The target was a HEAT repeat protein from Aestuariispira insulae.

Target sequence: MWPDGYCKPVPPVLDDANRVSMKAAALHFDQIFAGDDVASICEAILQAAGLMKDWEWVFVRVQSMLERPDPGIRIGAMKGLGHLVRENEKLDLDAAEEMVGMWLESEDLALREQCEQVKGYILEARLHHRKLGF

Starting minibinder sequence: MSPRERARERVNREIREEAKEFLREQLEEAERRPLSPGSRRFLRLFLRVFAPYVAADPELARLAEAAEAKLA

Every structure and binding outcome described here was computed, and none was measured.

The first variant was A19F+Y53H. Binder A19, on helix 1, only grazed target A24, while Y53, on helix 2, lay against target H28 and hydrogen-bonded to it. With both mutations installed, the binder was predicted to be far inferior to the starting design. It could not be placed reliably on the target, so neither mutation could be singled out.

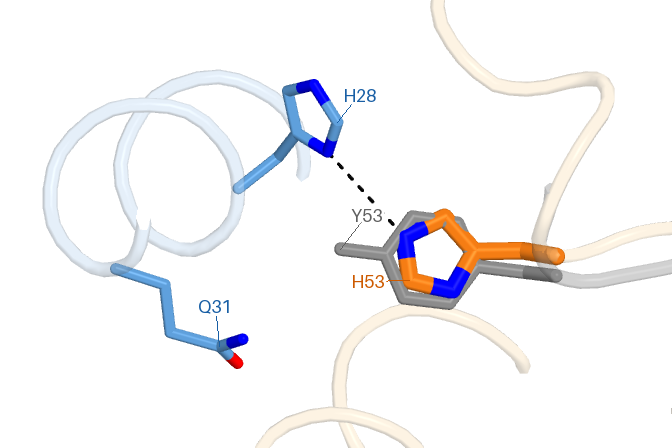
Y53H near target H28 and Q31, with the old side chain gray, the new one orange and target residues blue. Each close-up shows one of several predicted models, with close polar atoms joined by dashes; the text counts only contacts that most of the models share.

L45K replaced a helix 2 leucine that rested on target G50 and L51. The variant was predicted to bind more tightly than the starting design and became the incumbent. The lysine stayed against G50, hydrogen-bonded to its backbone and formed a salt bridge with target E87. These polar contacts from its long, amine-tipped side chain probably outweighed the loss of a hydrogen bond between binder E25 and the backbone of target A17.

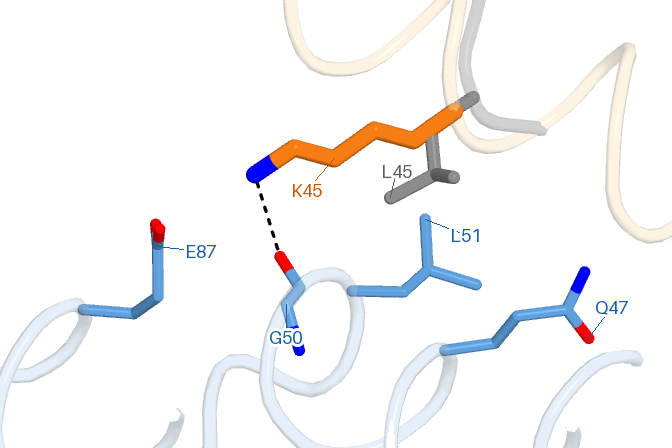
L45K with target Q47, G50, L51 and E87.

R8Q+F22Y altered helix 1, where R8 brushed target Q31 and F22 sat on target S21. Relative to the incumbent, the pair made a poorer predicted binder. Q8 settled against Q31, Y22 kept the S21 contact, and binder K45 picked up target L51, so the contacts did not explain the decline.

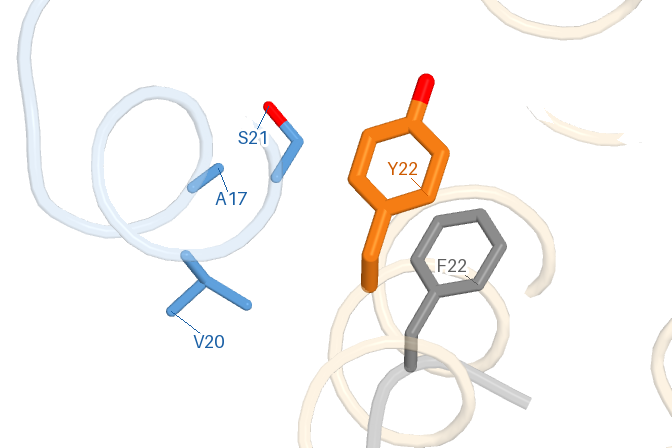
F22Y beside target A17, V20 and S21.

K45I exchanged the lysine that engaged target G50 and E87 for a branched hydrophobe. Its modelled binding fell far short of the incumbent's. I45 touched only target L51, and although binder R41 took over the salt bridge to E87, that did not compensate. This suggested that the hydrogen bond to the G50 backbone, which an isoleucine side chain cannot make, was the lysine's more valuable contribution.

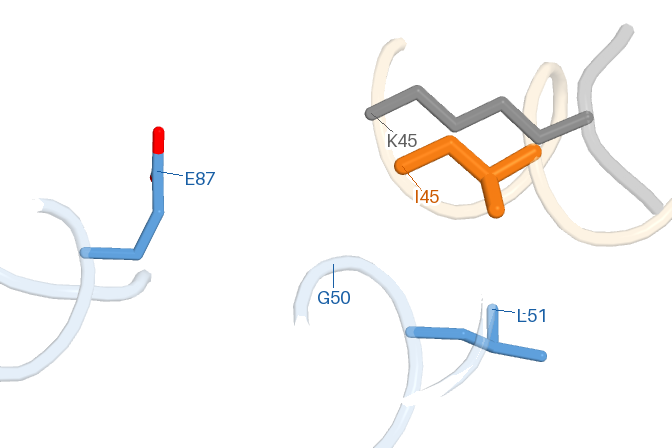
K45I with target G50, L51 and E87.

N12S+Y53L changed a hydrogen-bonding residue on each helix: N12 bonded to target Q31, and Y53 to target H28. The binder bearing both was predicted to underperform the incumbent badly, and no dependable bound arrangement emerged. Serine may have been too short to reach Q31, and leucine has no polar group to offer H28, but the two effects could not be separated.

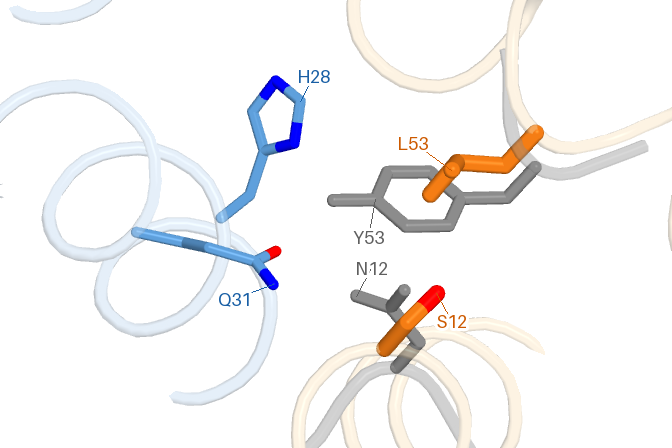
N12S+Y53L near target H28 and Q31.

In E14I+F42I, the helix 1 glutamate had paired with target K23 and leaned on L27, and the helix 2 phenylalanine had covered target S21, M22, L51 and K53. Grafting these mutations onto the incumbent loosened its predicted grip. The binder docked differently, with I14 on target V60 and I42 only skimming target V20, A24 and L27. Losing a salt bridge and a broad aromatic contact together may have left too little to fix the original orientation.

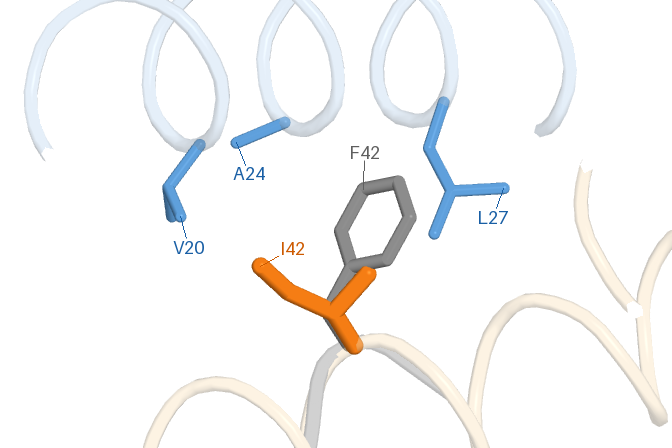
F42I near target V20, A24 and L27, with the old binder laid onto the new pose.

A19E+E21K altered the charges on helix 1, where A19 lay just within reach of target A24 and E21 contacted target V20. With this pair in place, the binder was expected to be much inferior to the incumbent. Its position on the target was uncertain, leaving no contacts to interpret. Both variants that enlarged A19 had now fared badly, hinting at limited room there, although each carried a second mutation.

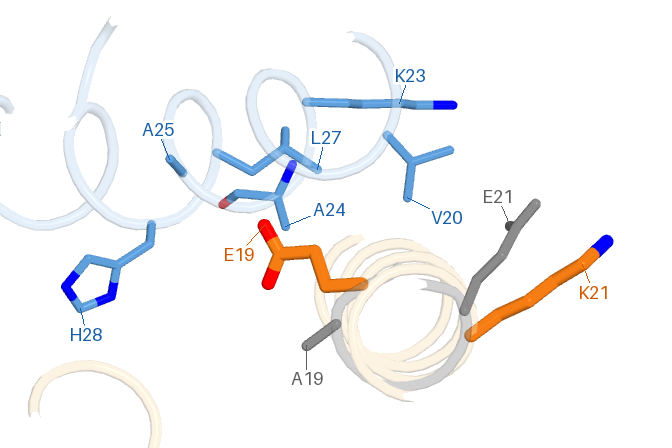
A19E+E21K laid onto the earlier pose, near target V20, K23, A24 and H28.

I15M changed a helix 1 isoleucine nestled against target L27 and H28. Binding was computed to be far looser than the incumbent's, and the complex had no well-defined geometry. Since methionine is also hydrophobic, the site probably depended on isoleucine's compact, branched shape, which a longer and more flexible chain would not reproduce.

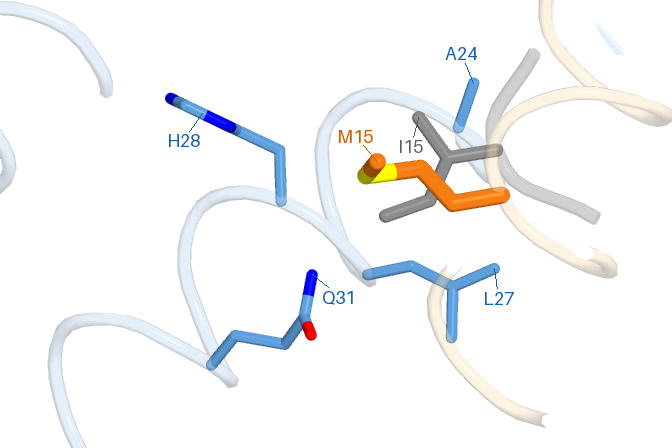
I15M among target A24, L27, H28 and Q31.

V49I added a carbon to a helix 2 valine surrounded by target H28, F29, Q47 and L51. It gave a roughly equivalent predicted binder and was not kept. I49 retained those contacts except F29, while binder K45 gained target L51 and the salt bridges from binder E14 and K45 disappeared. The site apparently tolerated a slightly larger hydrophobe, and neither salt bridge seemed indispensable.

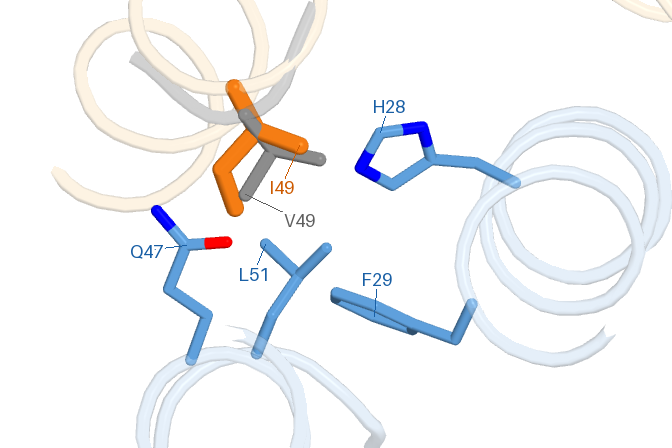
V49I among target H28, F29, Q47 and L51.

V49N put an amide in place of the same valine, between target H28, F29, Q47 and L51. This variant's predicted binding trailed the incumbent's by a wide margin, with no trustworthy docking. Asparagine is close to valine in size, so the likely cost was burying a polar group in a largely nonpolar site.

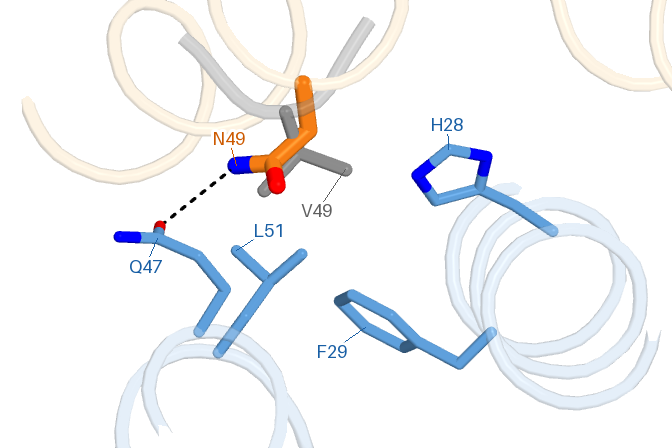
V49N with target H28, F29, Q47 and L51.

A7E+F50L combined a helix 1 position that had no persistent target contact with a helix 2 phenylalanine lying on target A24, A25 and H28. The binder bearing them outperformed the incumbent in the prediction, and both were carried forward with L45K. Neither new side chain held a steady contact, but binder F46 now reached target A24, while binder V49 lost target Q47. Removing the bulky ring may have let helix 2 settle differently, though a contribution from E7 could not be excluded.

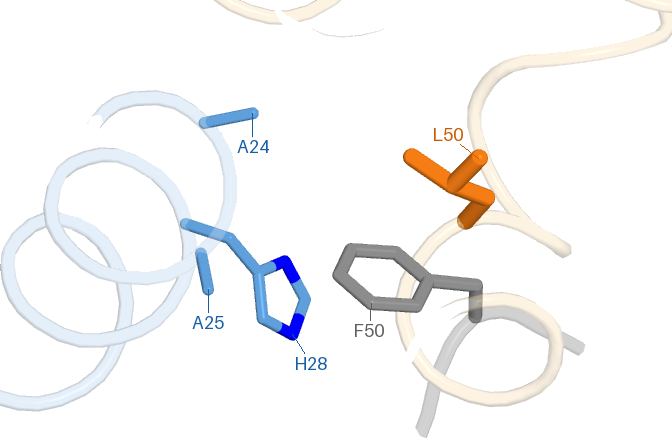
F50L beside target A24, A25 and H28.

F42L+Y53H changed two helix 2 aromatics. F42 by then touched target D16, M22 and L51, and Y53 still lay against target H28 and hydrogen-bonded to it. Adding the pair improved the modelled grip, and this variant became the incumbent. L42 kept the L51 contact and H53 the hydrogen bond, while binder V49 gained target Q47 and L51, and binder L50 reached target A25. The smaller side chains plausibly let helix 2 seat more closely, though neither could be credited alone. Histidine was evidently acceptable at position 53 in this setting, which cast suspicion on A19F in the first variant.

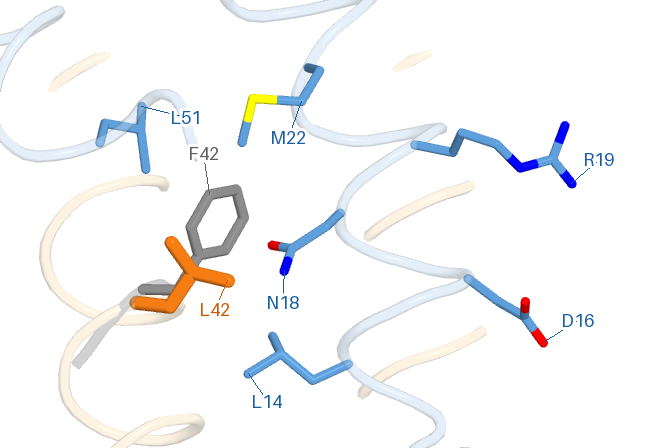
F42L near target D16, M22 and L51.

I15S+Q26W replaced the isoleucine on target L27 and H28, along with a helix 1 glutamine that had no lasting target contact. With these installed, the binder was predicted to be far inferior and found no reliable placement. Given the sensitivity seen with I15M, stripping the hydrophobic packing from position 15 was the likelier cause, although Q26W was not tested alone.

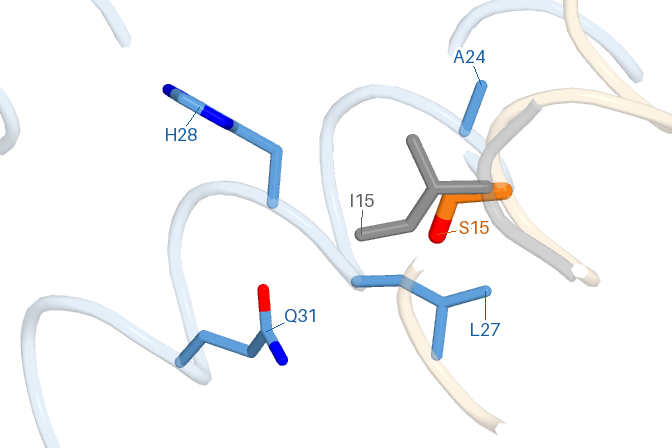
I15S laid onto the earlier pose, with target A24, L27, H28 and Q31.

F22W enlarged the helix 1 ring that rested on target V20 and S21. Predicted binding was much looser than the incumbent's. The tryptophan kept both contacts, reached target A17 and hydrogen-bonded to its backbone, and binder R8 gained a backbone hydrogen bond with target Q31. On helix 2, however, V49 lost target L51 and L50 lost target A25. The larger ring seemed to win local contacts at the expense of the other helix's seating.

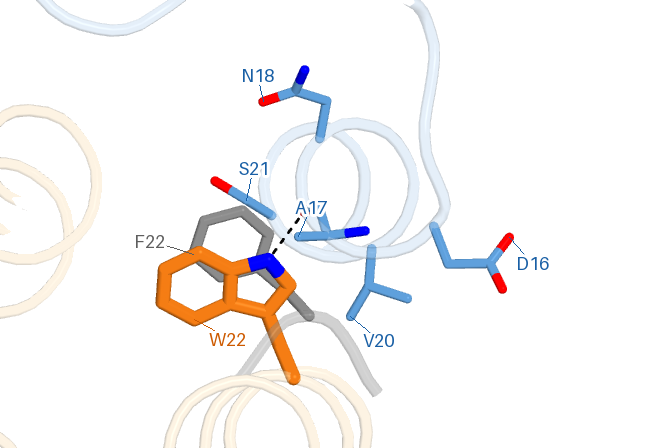
F22W beside target A17, V20 and S21.

E18Q neutralized a helix 1 glutamate that lay along target K23 and A24 and formed a salt bridge with K23. Relative to the incumbent, it made a poorer binder in the model. Glutamine preserved the packing but not the salt bridge, a fairly clean indication that the negative charge mattered.

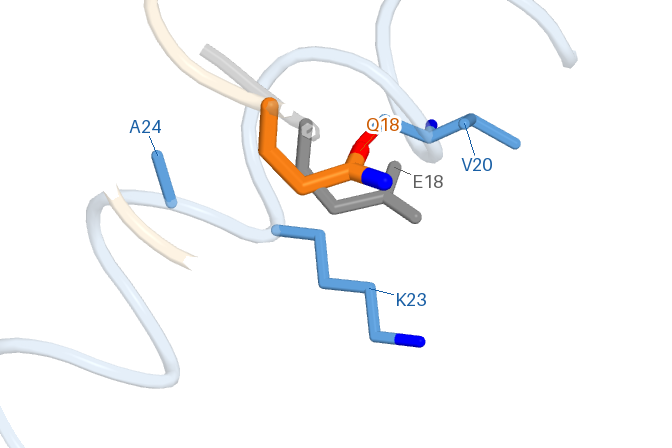
E18Q with target V20, K23 and A24.

E18Q+V49S again changed the glutamate paired with target K23, together with the valine among target H28, F29, Q47 and L51. Its computed binding fell far below the incumbent's, and no convincing complex formed. Because E18Q alone had cost less, the further loss probably came from putting a small, polar serine in the valine's site.

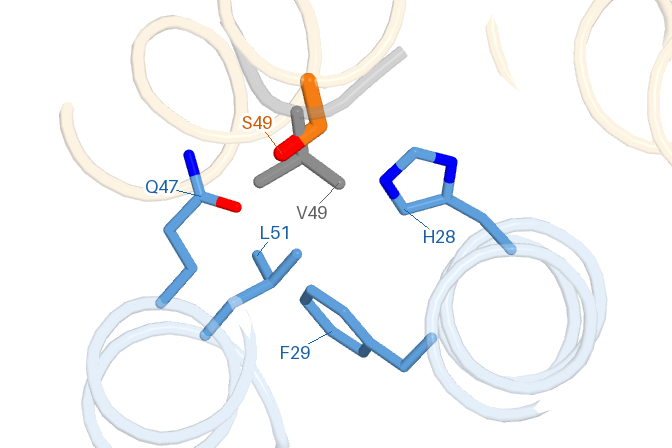
V49S laid onto the earlier pose, with target H28, F29, Q47 and L51.

A19I+V49Q replaced the alanine grazing target A24 and the valine contacting target H28, F29, Q47 and L51. The binder bearing them was predicted to underperform the incumbent severely, and its placement was unresolved. Glutamine fitted the pattern of polar residues faring poorly at position 49, but crowding by I19 could also have contributed.

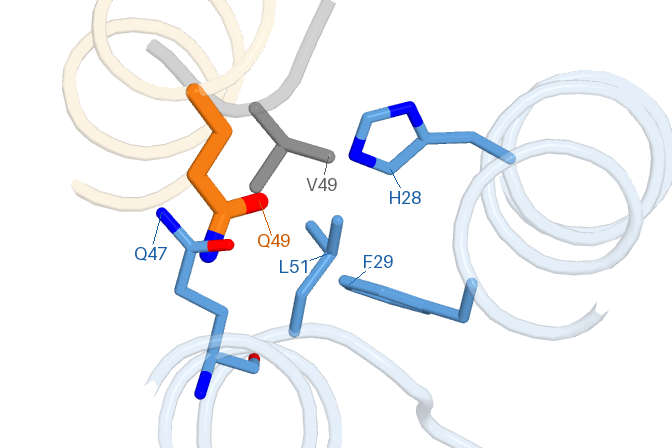
V49Q laid onto the earlier pose, among target H28, F29, Q47 and L51.

E29L changed a helix 1 glutamate with no consistent target contact. Grafting it onto the incumbent left the predicted grip about the same, and it was not retained. The leucine made no steady contact either, presumably because this position lay outside the working interface.

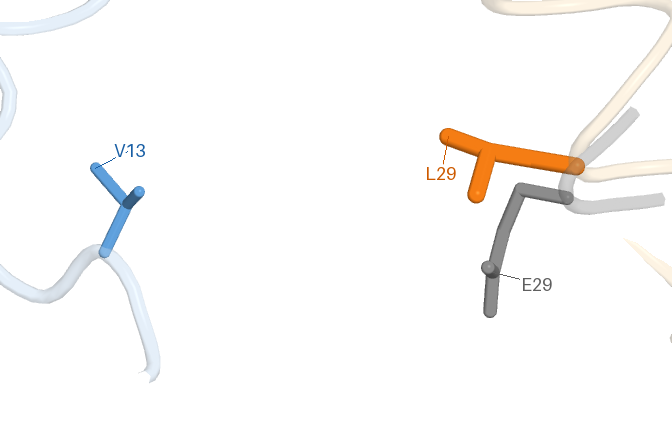
E29L with target V13.

The best design overall carried A7E+F42L+L45K+F50L+Y53H. It was predicted to bind far better than the starting design, through a confidently modelled interface.

Final sequence: MSPRERERERVNREIREEAKEFLREQLEEAERRPLSPGSRRLLRKFLRVLAPHVAADPELARLAEAAEAKLA

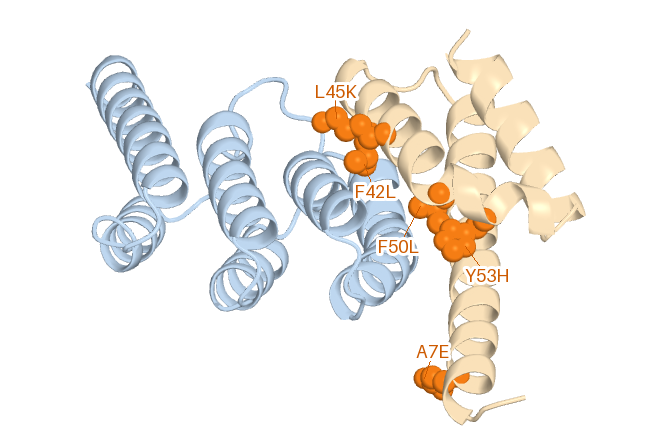
The final complex, with the target pale blue, the binder pale orange and the side chains that differ from the start as orange spheres.

Taken together, the predictions favored a binder that laid two helices over the target's helical surface at V20 to Q31 and Q47 to L51. The hydrophobic core of that interface called for isoleucine at binder position 15, against target L27 and H28, and valine or isoleucine at 49, among target H28, F29, Q47 and L51. Phenylalanine suited position 22, over target V20 and S21. Around this core, the models preferred glutamate at 18 to pair with target K23 and lysine at 45 to reach the backbone of target G50. The best design also held target Q31 with N12, target K23 with E14 and target H28 with H53, and set binder L42, F46 and L50 on target L51, A24 and A25, respectively, though none of these was tested by a single mutation.

The predictions disfavored polar residues at binder position 49, methionine and probably serine at 15, tryptophan at 22, loss of the charge at 18 and a purely hydrophobic residue at 45. Less certainly, they argued against anything larger than alanine at 19. Added bulk or an extra local contact appeared to count for less than keeping both helices seated.